# Minibinder mutations against Pandoravirus dihydrofolate reductase

The target is dihydrofolate reductase from Pandoravirus.

Target sequence: MTEQNKTVLPLASVTTGPAETGDPVAKPASSAAAQPFSIVVAMTASRAIGRAGKLPWGRLPKEMADFRNLTRTTADPSKTNALIMGRLTFDSLPRRRPLPGRIKVVLTRRPPGADTYPEGVLVASSLDDALNMVAHAEKVFVIGGAKVYADAVVHPACAGIWLTHISDPDYSDADAFFPPLRKDAGFNAPRAVDKPQQECGVSYQRFYQTRRTAHEDK

Starting binder sequence: MSLKDQMVEAFEKEYGGDDKKFMKGLDNILKLAKKYKDDKEISSLLEDVLDVLEDYFSYNHEH

Folding the sequences together gives this model.
């Protein structure tokens, strides 16, 4: 049993504004210290993100297409985006060619050589190491699972959260959860980036939350 | 709507219900890709379709 299952923040603080199209934060041109990244997550009102290694709601065709478009799109066609994920998330992917067209970084604390990874997959022992490995990527996304999300939401380089909020159903048999987002974590209110959707018996809407800057705090 | 997009949409309608059906559909596409490996246009189309569908399968297992 993980500690994350005991902590639930209500999404009642999630607000929607007018839809606004925005790109994930690109790497600052002058910074050498930290590659900015965004979180991509789909979760219920109770912050459920998984059940037995899969999404509780199964397949959502439009959501899957939106995920691919978000994470593959670059402003510079000569560049590629990167995806950072935990080992268990990576192990659940298809064997032939997982998440094509994006750089993959697997976070693991297992000893070097304990696991075999396809050519081109990067392996890092921490989020900081992963960010250094992908400094050349145009955009960087963290895509799960629960333990990686917990590290990501408090990381100084986290610039925002692409959130798919599942308003119905609420899956009581979920066993993996997004960490509670504390009020002092510095994220602005979510802004809708698409209209409400209903497909496959699931009601949801996509949002983007930026992290507040020092100027926004004033 | 491109032929790739039409094939992806048709695949999801026929095979998109659960992982077992999805994997069966992917196996069928892989068999077709092998069958037509010497036809560059058909092989390229099937690879583009697989690119999308394997991405969609990856999405479902991101936890």
């Amino acid at each position: 049993m993980t500690e994350q299952n005991k902590t639930v923040l209500p999404l009642a603080s999630v607000t929607t504004g007018p839809a606004e199209t925005g790109d994930p934060v690109a790497k600052p041109a002058s910074s050498a210290a930290a590659q900015p990244f965004s979180i991509v997550v789909a979760m219920t009102a109770s912050r459920a993100i998984g059940r037995a290694g899969k999404l509780p709601w199964g397949r959502l065709p439009k959501e899957m297409a939106d995920f691919r478009n978000l994470t593959r799109t670059t402003a510079d066609p000569s560049k590629t985006n990167a995806l950072i994920m935990g080992r268990l998330t990576f192990d659940s992917l298809p064997r032939r060619r997982p998440l094509p067209g994006r750089i993959k970084v697997v976070l693991t604390r297992r000893p070097p050589g304990a696991d075999t990874y396809p050519e081109g997959v990067l392996v890092a022992s921490s989020l900081d190491d992963a960010l250094n490995m992908v400094a050349h990527a145009e955009k960087v996304f963290v895509i799960g699972g629960a333990k990686v999300y917990a590290d990501a939401v408090v990381h100084p380089a986290c610039a925002g959260i692409w959130l798919t909020h599942i308003s119905d159903p609420d899956y009581s048999d979920a066993d993996a959860f997004f960490p509670p987002l504390r009020k002092d974590a510095g994220f602005n209110a979510p802004r809708a980036v698409d209209k409400p959707q209903q497909e496959c018996g699931v009601s949801y809407q996509r949002f983007y939350q930026t992290r507040r800057t020092a100027h926004e705090d004033k | 709507m491109s032929l790739k997009d039409q094939m992806v949409e048709a695949f999801e309608k026929e095979y998109g219900g659960d992982d077992k059906k999805f994997m069966k559909g992917l196996d069928n596409i892989l068999k077709l890709a092998k069958k037509y490996k010497d036809d560059k246009e058909i092989s390229s189309l099937l690879e583009d379709v697989l690119d999308v569908l394997e991405d969609y399968f990856s999405y479902n297992h991101e936890h």

All structures here are computer models and all binding outcomes are predicted from them, not measured.

1. What does p.Asp55Pro do? Asp55, in the binder's third helix, forms salt bridges with target Arg68 and Arg102 and rests against target Pro100. Result: The variant is a poorer predicted binder, so the starting design remains the parent, the best design so far and the basis of the next trial. The model cannot place the variant reliably. Proline removes the negative charge and tends to distort a helix, and either effect could be responsible.

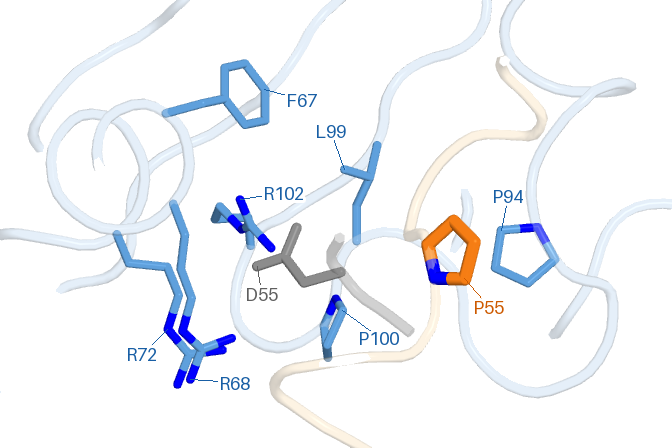
The p.Asp55Pro variant laid onto the parent's pose, with the old side chain in gray, the new one in orange and target residues, including Arg68, Pro100 and Arg102, in blue. Only one of the repeated predictions is pictured each time, with dashes for its possible hydrogen bonds; the discussion ignores those that don't recur across predictions.

2. How does p.Asp51Arg fare, one turn earlier in that helix? Binder Asp51 pairs with target Arg68 and Arg72, hydrogen-bonds to Arg68 through its backbone and touches target Pro100. Result: The mutation is predicted to impair binding and is dropped. No dependable binding geometry emerges, plausibly because a positive side chain now faces two positive arginines.

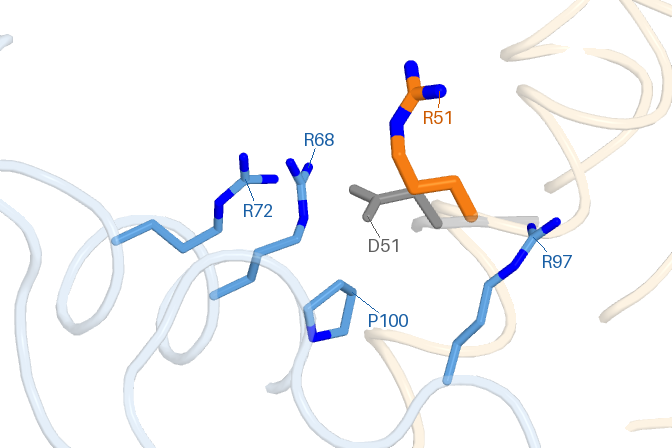
The p.Asp51Arg mutation beside target Arg68, Arg72, Arg97 and Pro100.

3. What about p.Asp51Gly, which removes the same binder side chain from its place by target Arg68 and Arg72? Result: This variant is also predicted to bind worse, and Asp51 stays. Its position on the target is again uncertain. Since both deleting and reversing the charge are costly, the salt bridges probably matter, although glycine may also loosen the helix.

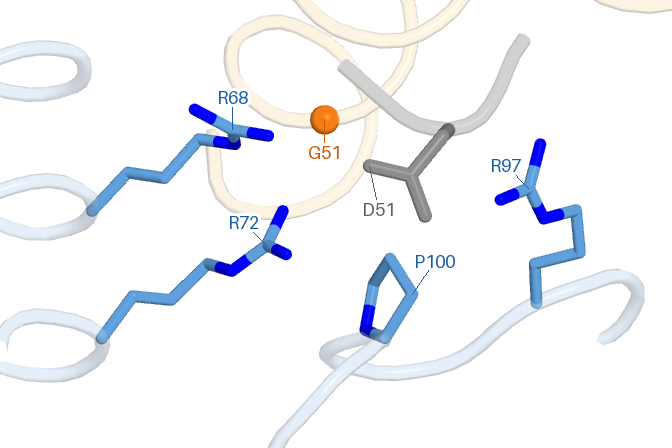
The p.Asp51Gly mutation with target Arg68, Arg72, Arg97 and Pro100.

4. What happens with p.Leu30Glu? Leu30, in the binder's second helix, lies against target Arg96. Result: The mutation is computed to be favorable, and Glu30 enters the parent. It forms a salt bridge with Arg96, which binder Leu26 now touches too. Two hydrogen bonds disappear, from binder Tyr59 to target Glu63 and from the backbone of binder His61 to target Ser92. Matching the arginine's charge appears to outweigh these losses.

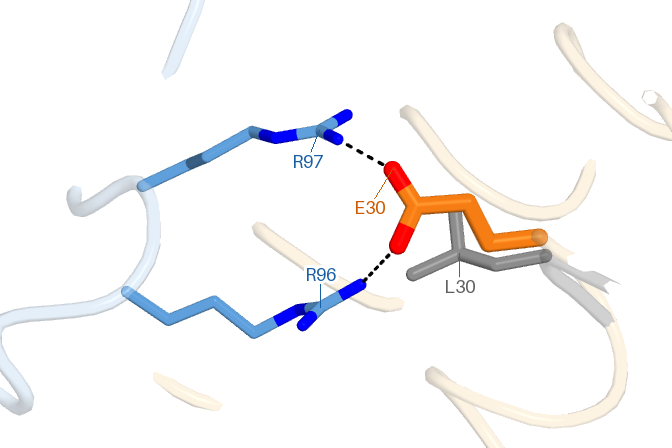
The p.Leu30Glu mutation near target Arg96 and Arg97, with the old binder laid onto the new pose.

5. What is the effect of p.Glu62Gln, in the binder's terminal loop? In the parent, Glu62 sits against target Gly53, and their backbones share a hydrogen bond. Result: The variant is a better predicted binder and becomes the parent. Gln62 contacts target Phe67 instead. A neutral amide is probably easier to accommodate beside that nonpolar ring than a charged carboxylate.

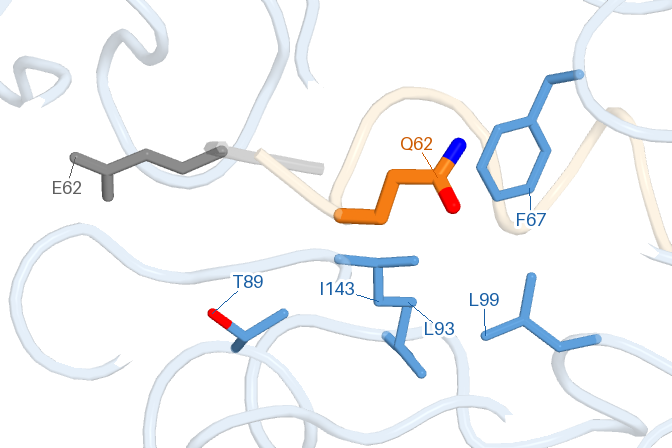
The p.Glu62Gln mutation near target Phe67, Leu93 and Ile143, with the old binder laid onto the new pose.

6. How does the complex respond to p.His61Glu? His61 ends the binder's third helix, touching target Lys54 and Pro94 while its backbone hydrogen-bonds to target Ser92. Result: The mutation is predicted to destabilize the complex greatly, and His61 is retained. Glu61 keeps the backbone bond and gains a salt bridge with Lys54, but loses the packing. The histidine ring's fit seems to be worth much more here than an extra charge pair.

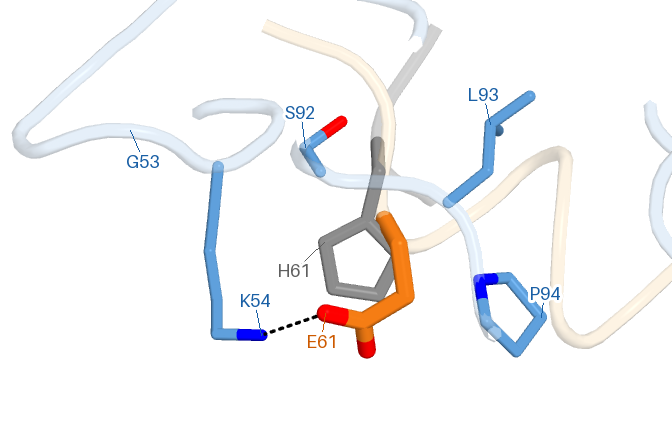
The p.His61Glu mutation among target Lys54, Ser92 and Pro94.

7. What follows from p.Glu30Ile, at the binder position that now forms a salt bridge with target Arg96? Result: The variant is predicted to bind worse, so the parent keeps Glu30. Ile30 touches Arg96 but cannot pair with its charge. Among other shifts, binder Leu26 and Asp27 lose their contacts with Arg96, while binder Glu47 gains a salt bridge to it. With both leucine and isoleucine trailing glutamate, charge is the likely advantage at this position.

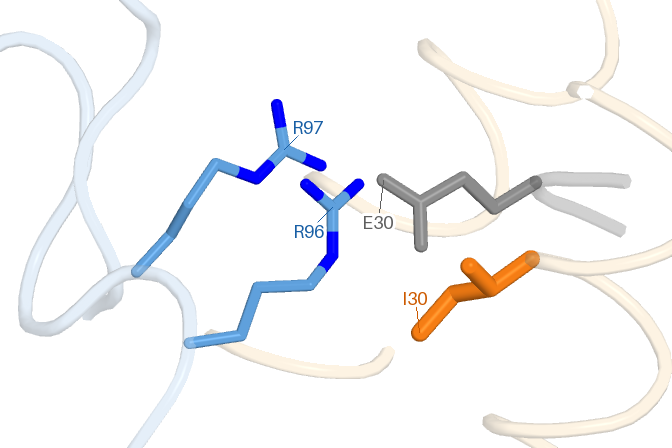
The p.Glu30Ile mutation facing target Arg96 and Arg97.

8. What does p.Leu26Pro do? Leu26 lies in the binder's second helix and leans on target Arg96. Result: The mutation is computed to be strongly unfavorable and is discarded. The model finds no convincing arrangement for the pair. Proline lacks the backbone hydrogen that a helix needs for its internal bonds, so it may disturb the whole segment facing Arg96 as well as removing the leucine contact.

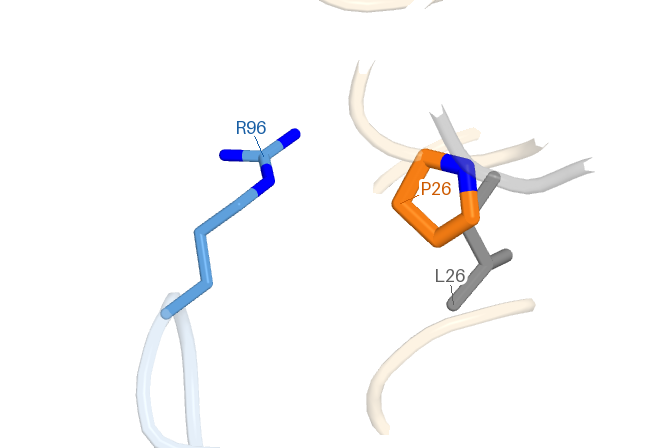
The p.Leu26Pro mutation next to target Arg96.

9. How does p.Asp55Tyr compare with the parent? Binder Asp55 still bridges to target Arg68 and Arg102, alongside target Pro100. Result: The variant is a far poorer predicted binder, and Asp55 stays. It cannot be positioned on the target with confidence. Tyrosine suits a helix better than proline does, so the shared loss of negative charge is a likely cause in both trials, and the bulky ring may add crowding.

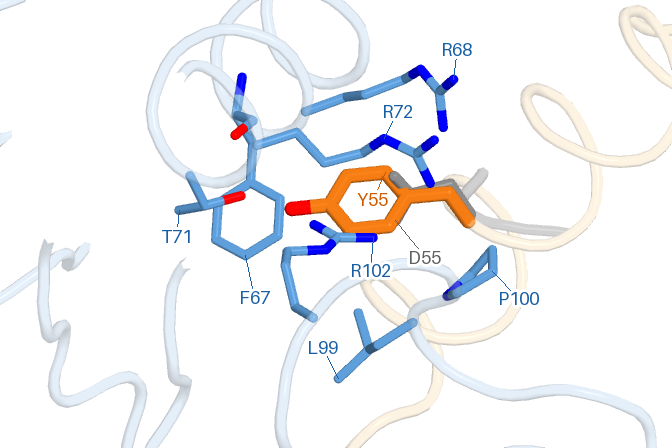
The p.Asp55Tyr variant laid onto the parent's pose, near target Arg68, Pro100 and Arg102.

10. What comes of p.Phe22Tyr? Phe22, in the binder's second helix, rests against target Arg59, and the mutation adds a hydroxyl to its ring. Result: The change is predicted to improve binding and is carried forward. Tyr22 only grazes Arg59 in this model, so the contacts do not explain the gain.

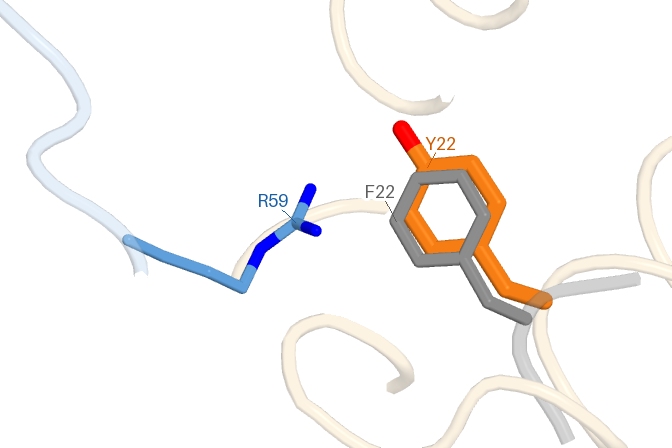
The p.Phe22Tyr mutation beside target Arg59.

11. And p.Tyr59Phe, which takes a hydroxyl off a ring in the binder's third helix? Tyr59 nestles among target Leu55, Glu63, Met64 and Phe67. Result: The mutation is computed to be unfavorable, and Tyr59 remains. Phe59 touches the same four residues, leaving the cause unclear. Tyr59 hydrogen-bonds to Glu63 in the starting model, which suggests a role for the hydroxyl, but that bond is not seen in this parent.

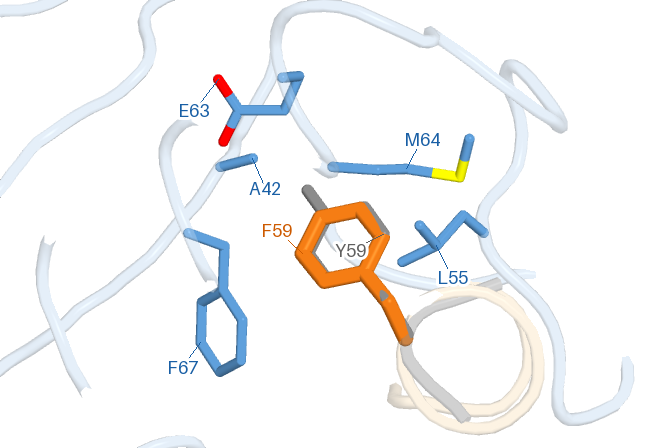
The p.Tyr59Phe mutation among target Leu55, Glu63, Met64 and Phe67.

12. What is the effect of p.Glu54Gln? From the binder's third helix, Glu54 contacts target Arg96, Arg97 and Pro100 and forms a salt bridge with Arg96. Result: The mutation is predicted to destabilize the complex and is not kept. Gln54 still touches both arginines, but the salt bridge and the Pro100 contact are gone. Because the two side chains are nearly the same size, the lost charge is the probable cause.

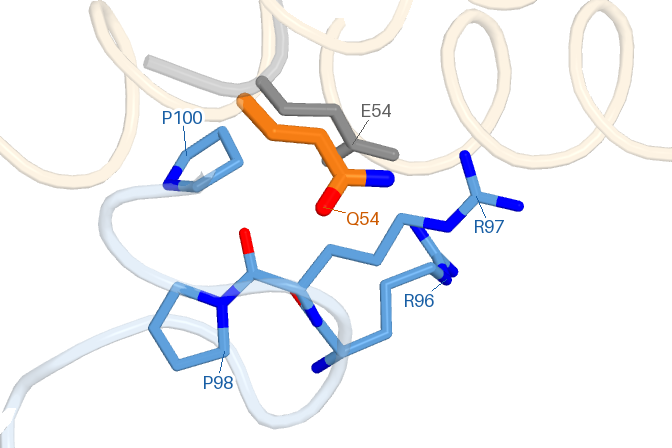
The p.Glu54Gln mutation with target Arg96, Arg97, Pro98 and Pro100.

13. How does p.Gln62Leu fare? In the current parent, this loop residue makes only glancing contact with target Lys54, Leu55, Phe67, Leu93, Leu99 and Ile143. Result: The variant is predicted to bind better and takes over as parent. Leu62 settles against Phe67, Leu93 and Ile143. The progression from glutamate to glutamine to leucine suggests that this hydrophobic pocket prefers less polar side chains.

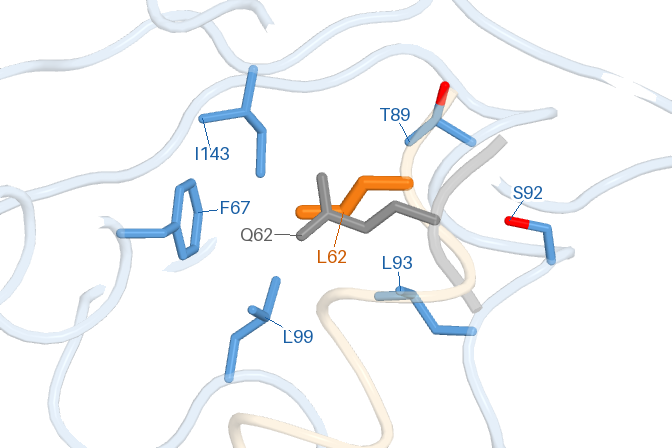
The p.Gln62Leu mutation among target Phe67, Leu93, Leu99 and Ile143.

14. What happens with p.Glu12Gly? Glu12 reaches from the binder's first helix to form a salt bridge with target Arg59. Result: The mutation is predicted to impair binding, so Glu12 stays. Gly12 has no lasting contact with the target. Arg59 instead bonds to the backbone of binder Gly16 and pairs with binder Asp19. These contacts apparently fail to offset the lost bridge, or the flexibility that glycine brings to a helix.

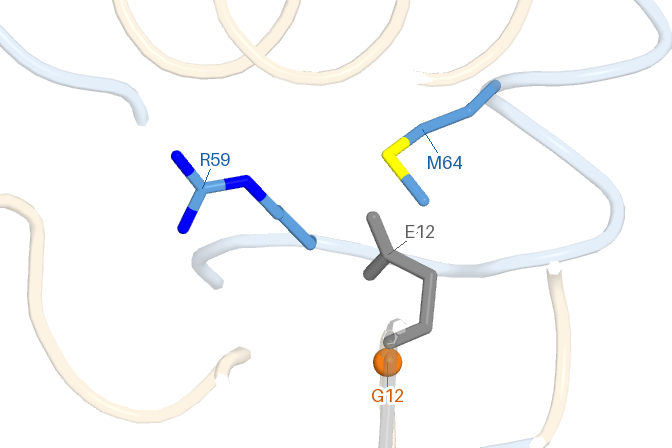
The p.Glu12Gly mutation near target Arg59 and Met64.

15. What does the charge reversal p.Lys20Glu do? Lys20, in the binder's second helix, makes no persistent contact with the target. Result: Predicted binding is essentially unchanged, and the parent keeps Lys20. Glu20 finds no steady partner either, which suggests that added negative charge counts for little unless it meets a positive group on the target.

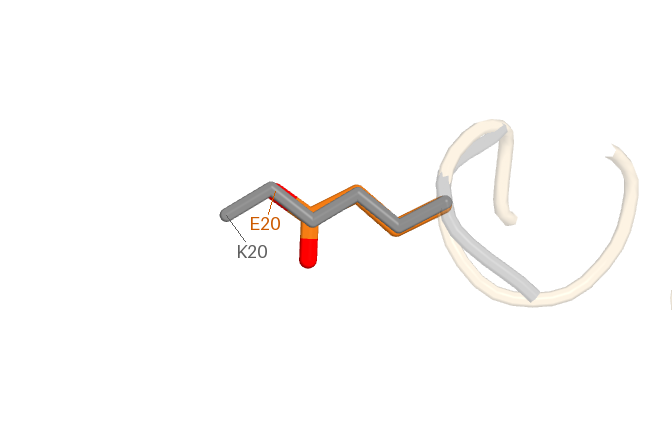
The p.Lys20Glu mutation, with no target residue close enough to be drawn.

16. How does p.Leu26Pro behave in a parent that now carries Tyr22 and Leu62? Binder Leu26 still lies against target Arg96. Result: The variant is predicted to bind far worse and is set aside. Pro26 merely brushes target Arg95, and binder Met23 loses its own contact with Arg96. As in trial 8, a distorted second helix is a plausible explanation.

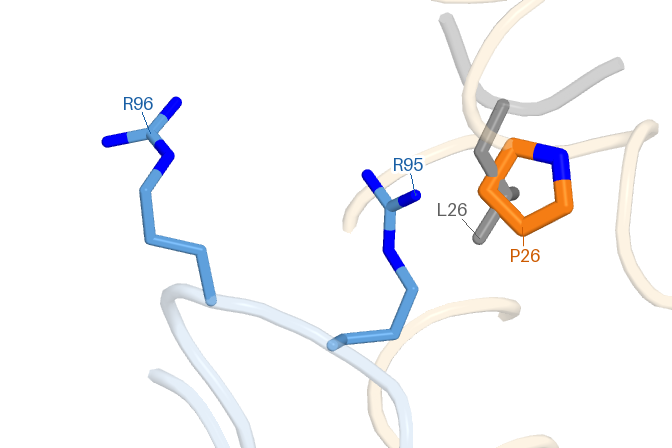
The p.Leu26Pro mutation near target Arg95 and Arg96.

The best design overall comes from trial 13 and is a far better predicted binder than the start. It carries p.Phe22Tyr, p.Leu30Glu and p.Glu62Leu, the last reached by way of glutamine. Its interface is modeled with confidence and includes hydrogen bonds from binder Tyr22 to target Arg59 and from binder Tyr59 to target Glu63, which may explain the preference for tyrosine at both positions.

Final binder sequence: MSLKDQMVEAFEKEYGGDDKKYMKGLDNIEKLAKKYKDDKEISSLLEDVLDVLEDYFSYNHLH

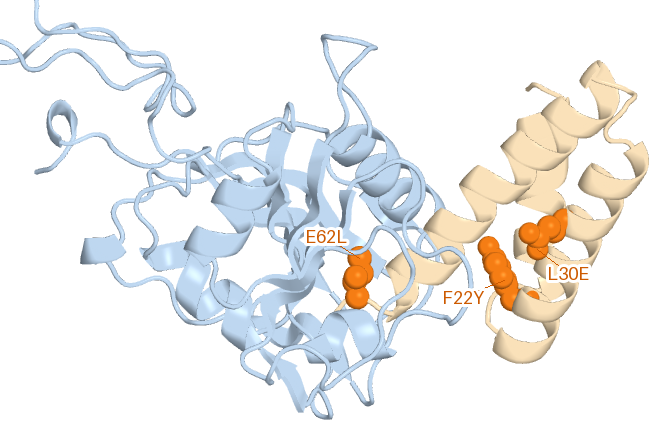
The whole final complex, with the target in pale blue, the binder in pale orange and the side chains that differ from the start as orange spheres.

Against this target, the predictions favor a binder that places acidic side chains directly opposite arginines. Binder Asp51 and Asp55 meet target Arg68, Arg72 and Arg102 between them, binder Glu30 and Glu54 meet target Arg96 and Arg97, and binder Glu12 meets target Arg59. Near the binder's C terminus, the predictions favor close packing: a nonpolar leucine at position 62 against target Phe67, Leu93 and Ile143, and histidine at 61 against target Lys54 and Pro94. At binder positions 22 and 59, they prefer tyrosine, with its hydroxyl, to phenylalanine.

The predictions argue against neutralizing or reversing the paired acids, against glutamate at binder positions 61 and 62, and against proline or glycine at the helical contact positions where they were tried. Negative charge away from a partner, as at binder position 20, brings no predicted benefit.